The surface this nanobody covers is a largely hydrophobic patch of helices, rich in leucine and isoleucine and bordered by loops carrying a tryptophan and several serines. It belongs to a BetI-type transcriptional repressor C-terminal domain-containing protein from an unclassified Rhodococcus.

Target sequence: MTGTAAQEAVPVNARLDLLFKIWRTEDGSERSPESVASDVSVALGRQVAAREISALREGTRTATRDMLEAIATVFPSSSSYLLDDSAAPSIHSQLSLIEEVLHGGITGMRLRTGDERMRIEHLTDLLGDLRRAREAGP

Starting nanobody: ELQLVESGGGLVQAGGSLTVSCAASGFTENILLQGWSRQAPGKERELVAYITINGGTDYEDTVKGRFTISRDNAKNTLYLQMNSLKPEDTAMYYCARLEFLDTIKTYWGQGTQVTVSG

This is the structural model for those sequences.
């Protein structure tokens, strides 16, 4: 039996790091910590320094719940991902795959399989799985 | 709830062109990825093309150079322009999208038939 426990806890800093990588500016660069700190400061009603955002992303500082709620207003639709530790691993796995598609070059997967077709088949499974589940019904 | 409705399918001669459309009705949120899949009679469904939130596109090898995916965000509509059509392109064409609203949500259209004769 070669099964492995696949769901590891995902620390908040890893979740935040992935949000920066997905929600980029229109020129393809990540939002600056200054820009995020400015929006978070408005949401919290107090000044938040860019260094505090960077520290949260790096995992050198622990976020309070109100900080995570404010950050969730800055990165669209991220509330459950940031705030629900039990939901986060599943969301993280899906967003990590999508981030690889968004930014090209799944080199690890492509190198191990050597096949762009494997990446395309995985996307087809994502798009197809919900359709098949809905057709099967309850 | 969001509905995706394809249109523009039909019968076309080999070598011809056709554009299929996918209009969304309802609210849309953070669209991470939109795409087209197709299913020919007796075959498995296959992904044909996709376009990402950042505008990146990719295509299945057999349609690359002949098909172009595009979107009009103001009309909430996804397009697939199909040129140099071949009988093997005959299939039901389905649009899909992935949205992120606290979790990944996938939506499908009901499909539009494209038939290439000759």
């Amino acid at each position: 039996m070669t099964g492995t426990a696949a769901q590891e806890a995902v620390p908040v800093n890893a979740r935040l790091d992935l949000l920066f990588k997905i929600w980029r500016t229109e020129d393809g660069s990540e939002r600056s910590p200054e820009s995020v700190a400015s929006d978070v400061s408005v949401a919290l009603g107090r000044q938040v320094a860019a260094r505090e955002i960077s520290a949260l992303r790096e995992g050198t500082r622990t976020a309070t719940r109100d900080m995570l709620e404010a950050i969730a207003t800055v990165f669209p639709s991220s509330s459950s991902y940031l705030l629900d530790d039990s939901a986060a691993p599943s969301i993280h796995s899906q967003l990590s795959l999508i981030e690889e598609v968004l930014h090209g070059g799944i080199t690890g997967m492509r190198l191990r399989t050597g096949d762009e077709r494997m990446r395309i088949e995985h996307l087809t499974d994502l798009l197809g799985d919900l359709r098949r589940a809905r057709e099967a019904g309850p | 709830e969001l509905q995706l409705v394809e249109s523009g399918g039909g019968l076309v001669q080999a070598g011809g062109s056709l554009t299929v459309s996918c209009a969304a009705s309802g609210f849309t949120e953070n669209i991470l990825l939109q795409g087209w899949s197709r299913q020919a009679p007796g075959k498995e469904r296959e992904l044909v093309a996709y376009i990402t939130i950042n505008g990146g596109t990719d295509y299945e090898d057999t349609v690359k150079g002949r098909f172009t995916i595009s979107r009009d965000n103001a009309k909430n509509t996804l397009y697939l322009q199909m040129n140099s059509l071949k009988p093997e392109d005959t299939a039901m064409y389905y649009c899909a999208r992935l949205e992120f609203l606290d979790t990944i949500k996938t939506y499908w259209g009901q499909g539009t038939q494209v038939t290439v004769s000759g």

All structures and outcomes here are computed predictions, so real binding may differ. Numbering runs sequentially along each chain, not by an antibody scheme. Residues are the binder's unless marked as the target's, and each round edits the parent, the best design so far.

## Round 1: A96K, L98M, D102T

Problem: In CDR3, Ala96 grazes target Leu127, Leu98 packs against it, and Asp102 hydrogen-bonds to target Ser77, Ser79 and Ser80. What do A96K, L98M and D102T do?

Solution: The variant ranks lower and cannot be placed reliably. A charge beside hydrophobic surface or disrupted serine bonds could be responsible.

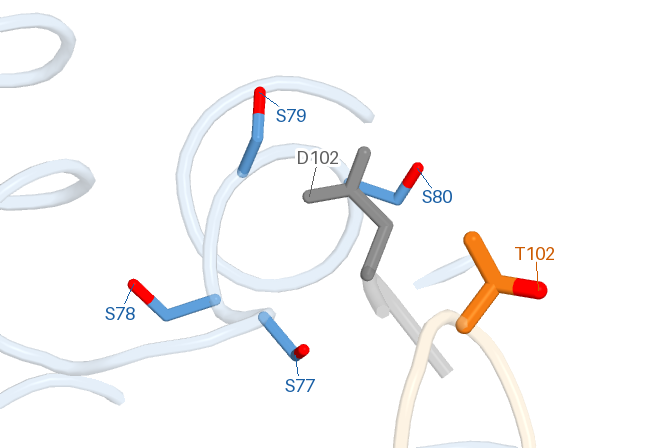
D102T beside target Ser77 to Ser80, with the old side chain gray, the new one orange and target residues blue. The close-ups each come from a single predicted structure, whose polar contacts are dashed; some don't hold up in repeat predictions, and the text doesn't count them.

## Round 2: I104F

Problem: Ile104 in CDR3 rests on target Gln94, Leu95 and Ile98. How does I104F fare?

Solution: Predicted binding is reduced. No dependable pose emerges, and the larger ring may fit poorly in this arrangement.

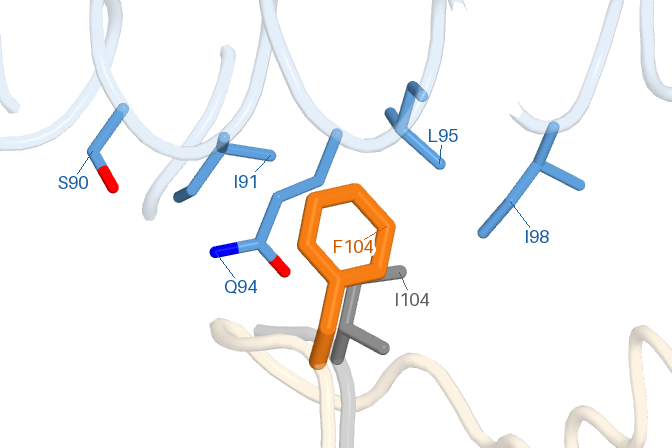
I104F laid onto the parent's pose, near target Gln94, Leu95 and Ile98.

## Round 3: N30S

Problem: Asn30 in CDR1 touches target Trp23 and Pro76 and hydrogen-bonds to target Ser77. What follows from N30S?

Solution: Predicted binding is about unchanged, so the parent stays. Serine loses the packing but keeps the bond, while Asn54 gains one to target His103, perhaps compensating.

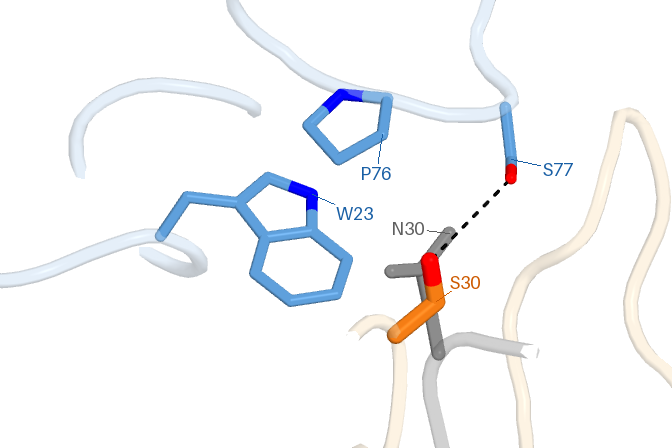
N30S with target Trp23, Pro76 and Ser77.

## Round 4: L33V, L101F

Problem: Leu33 in CDR1 lies against target Leu127, and Leu101 in CDR3 brushes target Ser77. What is the effect of L33V with L101F?

Solution: This is a predicted gain, and both edits enter the parent. The pose shifts, with Val33 meeting target Leu123 and Phe101 resting on target Ser77. The smaller valine may let the binder settle differently, though neither edit is tested alone.

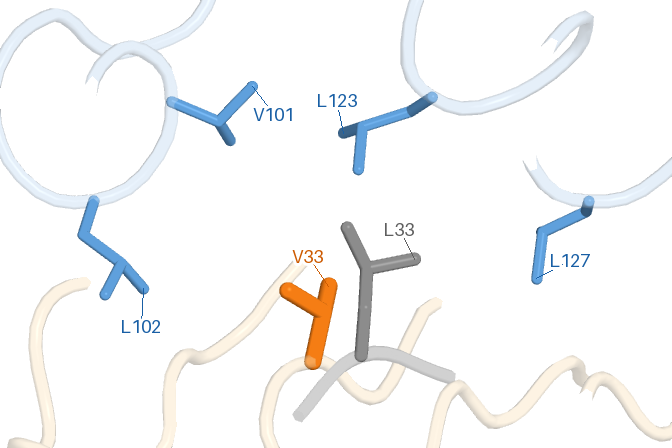
L33V among target Val101, Leu102, Leu123 and Leu127.

## Round 5: N30L, T106I

Problem: Asn30 now hydrogen-bonds to target Pro76 and Ser77, while Thr106 in CDR3 contacts target Leu130. Where do N30L and T106I leave the design?

Solution: It ranks far lower, with no trustworthy pose. Leucine's side chain cannot hydrogen-bond to the target loop, a plausible cost, but Ile106 may contribute.

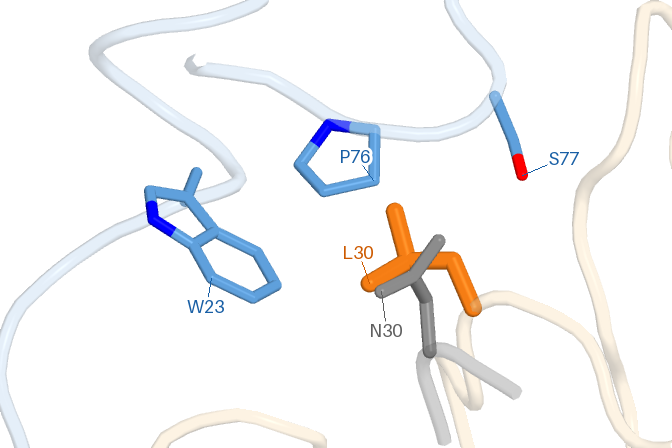
N30L beside target Trp23, Pro76 and Ser77.

## Round 6: N30F, L98V

Problem: Asn30 holds that same loop, and Leu98 nestles among target Ile98, Leu126 and Leu127. What about N30F with L98V?

Solution: The predicted loss is large and the placement uncertain. Phenylalanine removes a polar group, and valine may be too short to reach the hydrophobic cluster; either could matter.

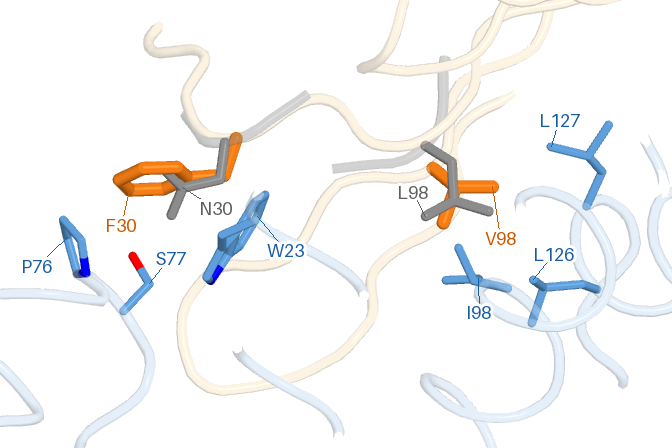
N30F and L98V with target Trp23, Pro76, Ser77, Ile98, Leu126 and Leu127.

## Round 7: F100Y, F101S

Problem: Phe100 in CDR3 contacts target Trp23, Ser77, Ser78, Ile91 and Leu95, and Phe101 leans on target Ser77. How do F100Y and F101S compare?

Solution: They make a poorer predicted binder. Tyr100 bonds to the backbone of target Ser77 but leaves target Trp23 and Ser78, and Ser101 scarcely makes contact. Asn30 and Val33 also lose contacts, so reduced packing probably outweighs the new bond.

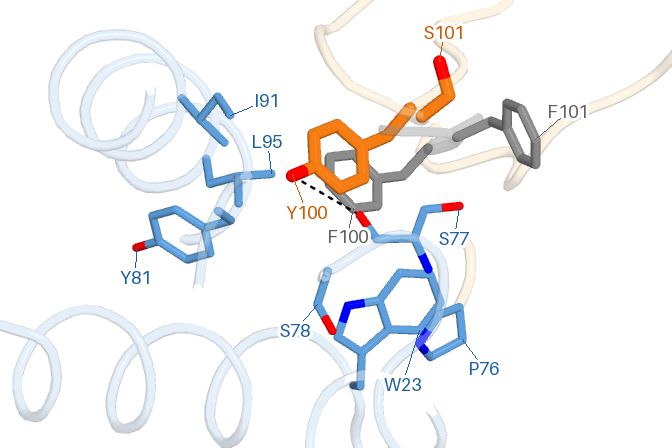
F100Y and F101S near target Trp23, Ser77, Ile91 and Leu95.

## Round 8: L32Y, D58G, F101Y

Problem: Leu32 in CDR1 sits against target Trp23 and Ile98, Asp58 in CDR2 against target Ile106, and Phe101 against target Ser77. What happens with L32Y, D58G and F101Y?

Solution: The predicted effect is strongly negative, and no pose is reliable. Tyr32 may crowd its hydrophobic site, although the three edits cannot be separated.

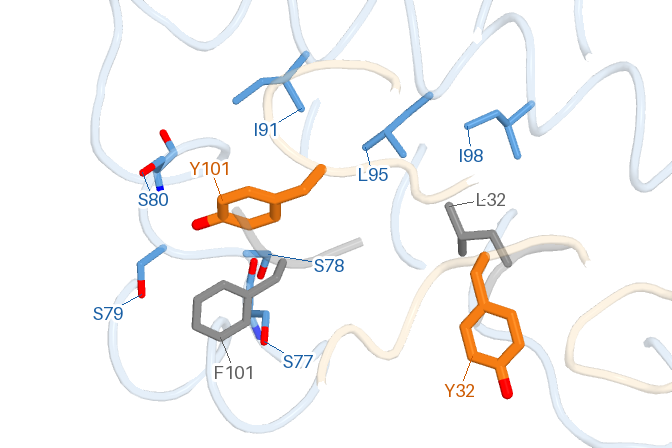
F101Y and L32Y laid onto the parent's pose, near target Ser77, Leu95 and Ile98.

## Round 9: L32W, I53L, D102Q

Problem: Leu32 touches target Trp23 and Ile98, Ile53 in CDR2 touches target Leu102, and Asp102 bonds to the target's serines. What do L32W, I53L and D102Q bring?

Solution: Predicted binding is greatly reduced. Without a credible pose, tryptophan's bulk and the loss of aspartate's short acidic side chain are only possible causes.

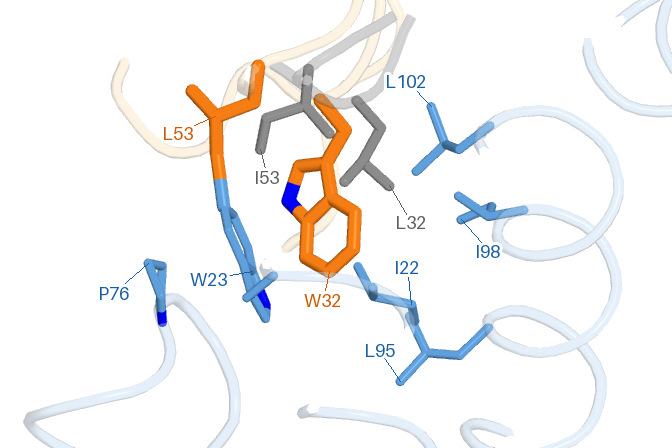
L32W and I53L near target Trp23, Ile98 and Leu102.

## Round 10: I104F

Problem: In the current parent, Ile104 packs against target Gln94 and Leu95. What does I104F do here?

Solution: The design ranks far lower and has no convincing placement. This pose, too, may lack room for the ring.

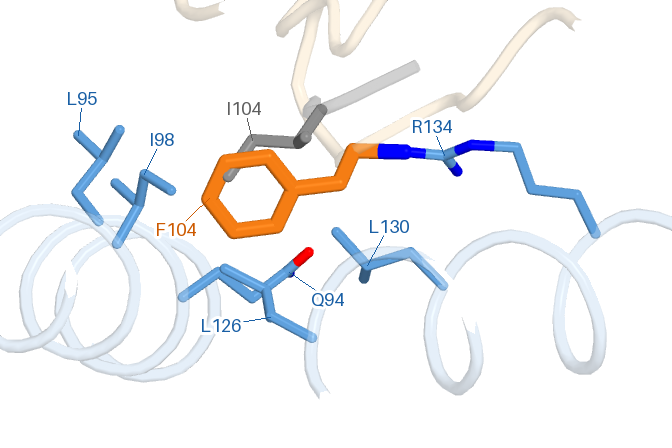
I104F with target Gln94, Leu95, Ile98 and Leu126.

## Round 11: Y50W, D102P

Problem: Tyr50 in CDR2 covers target Val101, Ile106 and Leu123, while Asp102 bonds through both backbone and side chain to the target's serines. How do Y50W and D102P fare?

Solution: The result is a predicted loss. Trp50 gives up target Val101, and Pro102 makes none of the serine bonds. Proline lacks both a backbone NH and a polar side chain, which probably explains part of the decline.

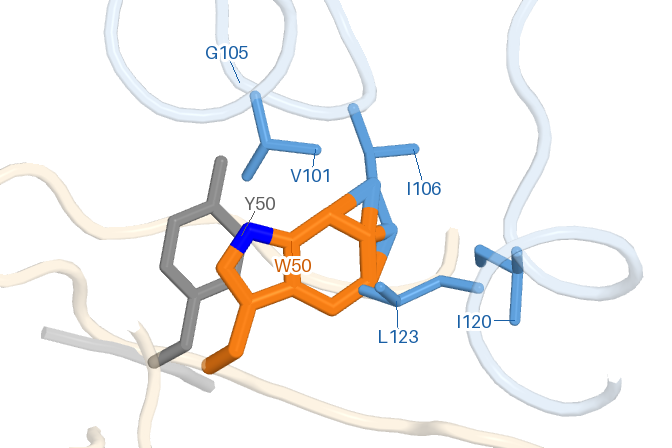
Y50W near target Val101, Ile106 and Leu123.

## Round 12: L32D

Problem: Leu32 contacts target Trp23 and Ile98. What does L32D do alone?

Solution: It gives a far poorer predicted binder, with no dependable pose. Burying a charge between these hydrophobic residues is probably costly. Together with the tyrosine and tryptophan variants, this suggests a preference for a medium-sized nonpolar side chain.

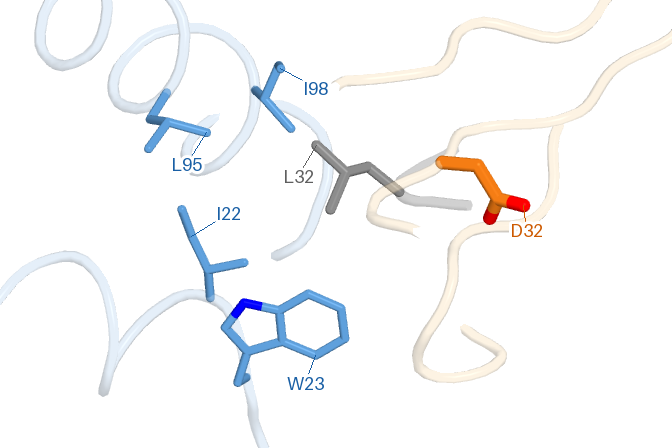
L32D among target Ile22, Trp23, Leu95 and Ile98.

## Round 13: F101Q

Problem: Phe101 rests on target Ser77. What is the effect of F101Q?

Solution: The variant ranks about level, and the parent keeps Phe101. Gln101 only skims target Ser77, while Glu29 gains a hydrogen bond to that serine and Thr106 one to the backbone of target Leu126. The ring therefore seems dispensable.

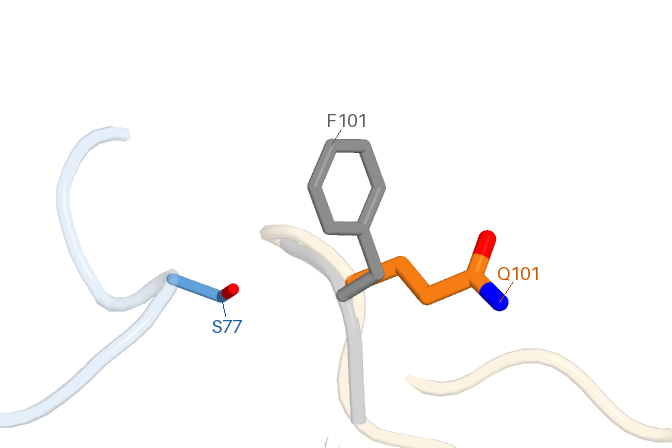
F101Q beside target Ser77.

## Round 14: N54G, D58N, T103S

Problem: Asn54 in CDR2 grazes target Ile22, Arg24 and Leu102, Asp58 contacts target Ile106, and Thr103 in CDR3 has no consistent partner. What follows from N54G, D58N and T103S?

Solution: Predicted binding is improved, and all three edits carry forward. In a shifted pose, Gly54 bonds backbone to backbone with target Gly28, while Asn58 and Ser103 touch the target only lightly. Asn73 bonds to target Glu26 and the Ile104 backbone to target Gln94, though Asn30 leaves target Trp23 and Pro76. Glycine's flexibility may let CDR2 approach the target loop, but its contribution is not isolated.

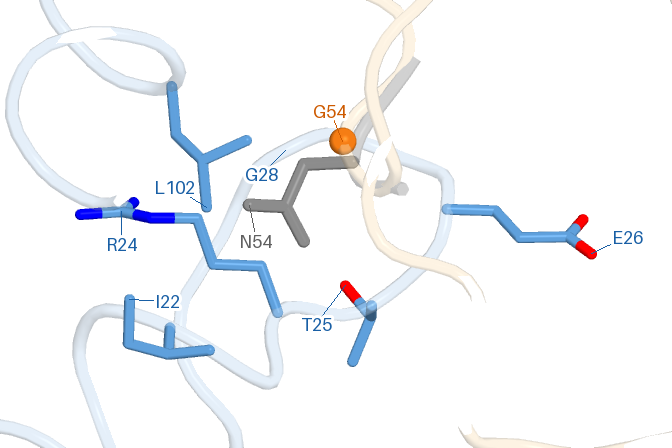
N54G near target Ile22, Arg24, Glu26 and Gly28.

## Round 15: E29K, F100Y, T106V

Problem: Glu29 in CDR1 brushes target Trp23 and Pro76, Phe100 lies on target Ile91 and Leu95, and Thr106 now lacks a stable contact. What do E29K, F100Y and T106V change?

Solution: The predicted effect is roughly neutral, so the parent stands. Lys29 stays peripheral, Tyr100 trades target Ile91 for target Ser77, and Val106 reaches target Leu127. Small gains and losses may cancel.

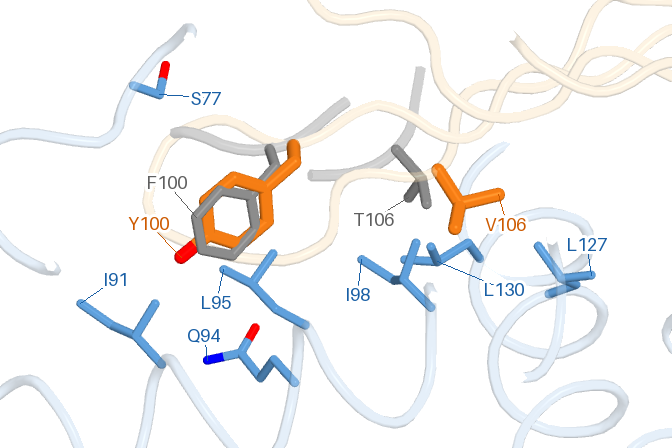
F100Y and T106V with target Ser77, Ile91, Leu95 and Leu127.

## Round 16: I104F

Problem: Ile104 now touches target Ile98 and bonds through its backbone to target Gln94. How does I104F fare on this parent?

Solution: It brings a large predicted gain and is kept. Phe104 spans target Gln94, Ile98 and Leu126, while Phe101 regains target Ser77 and Asp102 bonds to target Ser80. Since the same edit ranks lower on both earlier parents, the shift in round 14 probably gives the ring a place to fit.

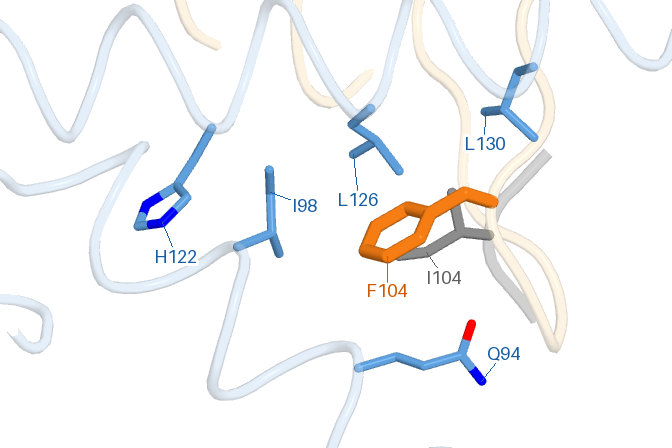
I104F among target Gln94, Ile98, His122, Leu126 and Leu130.

## What the predictions favor

The best design comes from round 16. It carries L33V, N54G, D58N, L101F, T103S and I104F, and ranks far higher than the start, with a confidently modelled interface.

Final nanobody: ELQLVESGGGLVQAGGSLTVSCAASGFTENILVQGWSRQAPGKERELVAYITIGGGTNYEDTVKGRFTISRDNAKNTLYLQMNSLKPEDTAMYYCARLEFFDSFKTYWGQGTQVTVSG

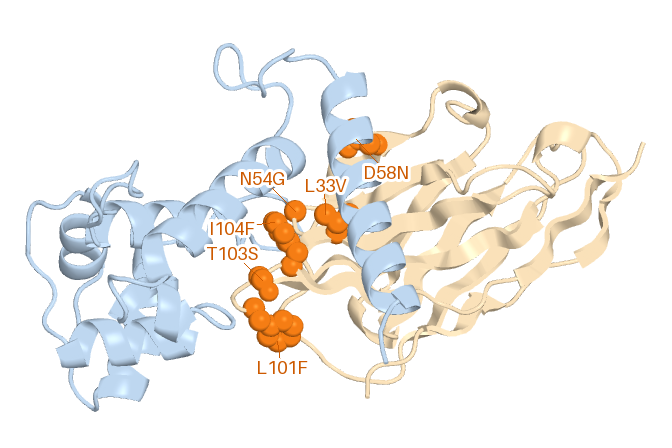
The whole final complex, with the target pale blue, the binder pale orange and side chains that differ from the start as orange spheres.

The predictions favor a hydrophobic center. Leu32 suits target Trp23, Ile98 and Leu102, and Leu98 suits target Ile98, Leu126 and Leu127. The rings of Phe100 and Phe104 cover the target helix from Ile91 to Ile98, though Phe104 is favored only after the edits at 54, 58 and 103. Leu47, Tyr50, Ile53 and Trp108 extend the packing across target Leu102, Leu123 and Leu127.

Around the rim, they favor small hydrogen-bonding residues: asparagine or serine at 30 for target Ser77, Asp102 for target Ser80, Gly54 for target Gly28 and Asn73 for target Glu26. Position 101 accepts phenylalanine or glutamine.

The clearest thing to avoid is an acidic residue at 32. Large rings at 32, hydrophobic residues at 30 and replacements for Asp102 also look unfavorable, although that evidence comes only from combined edits.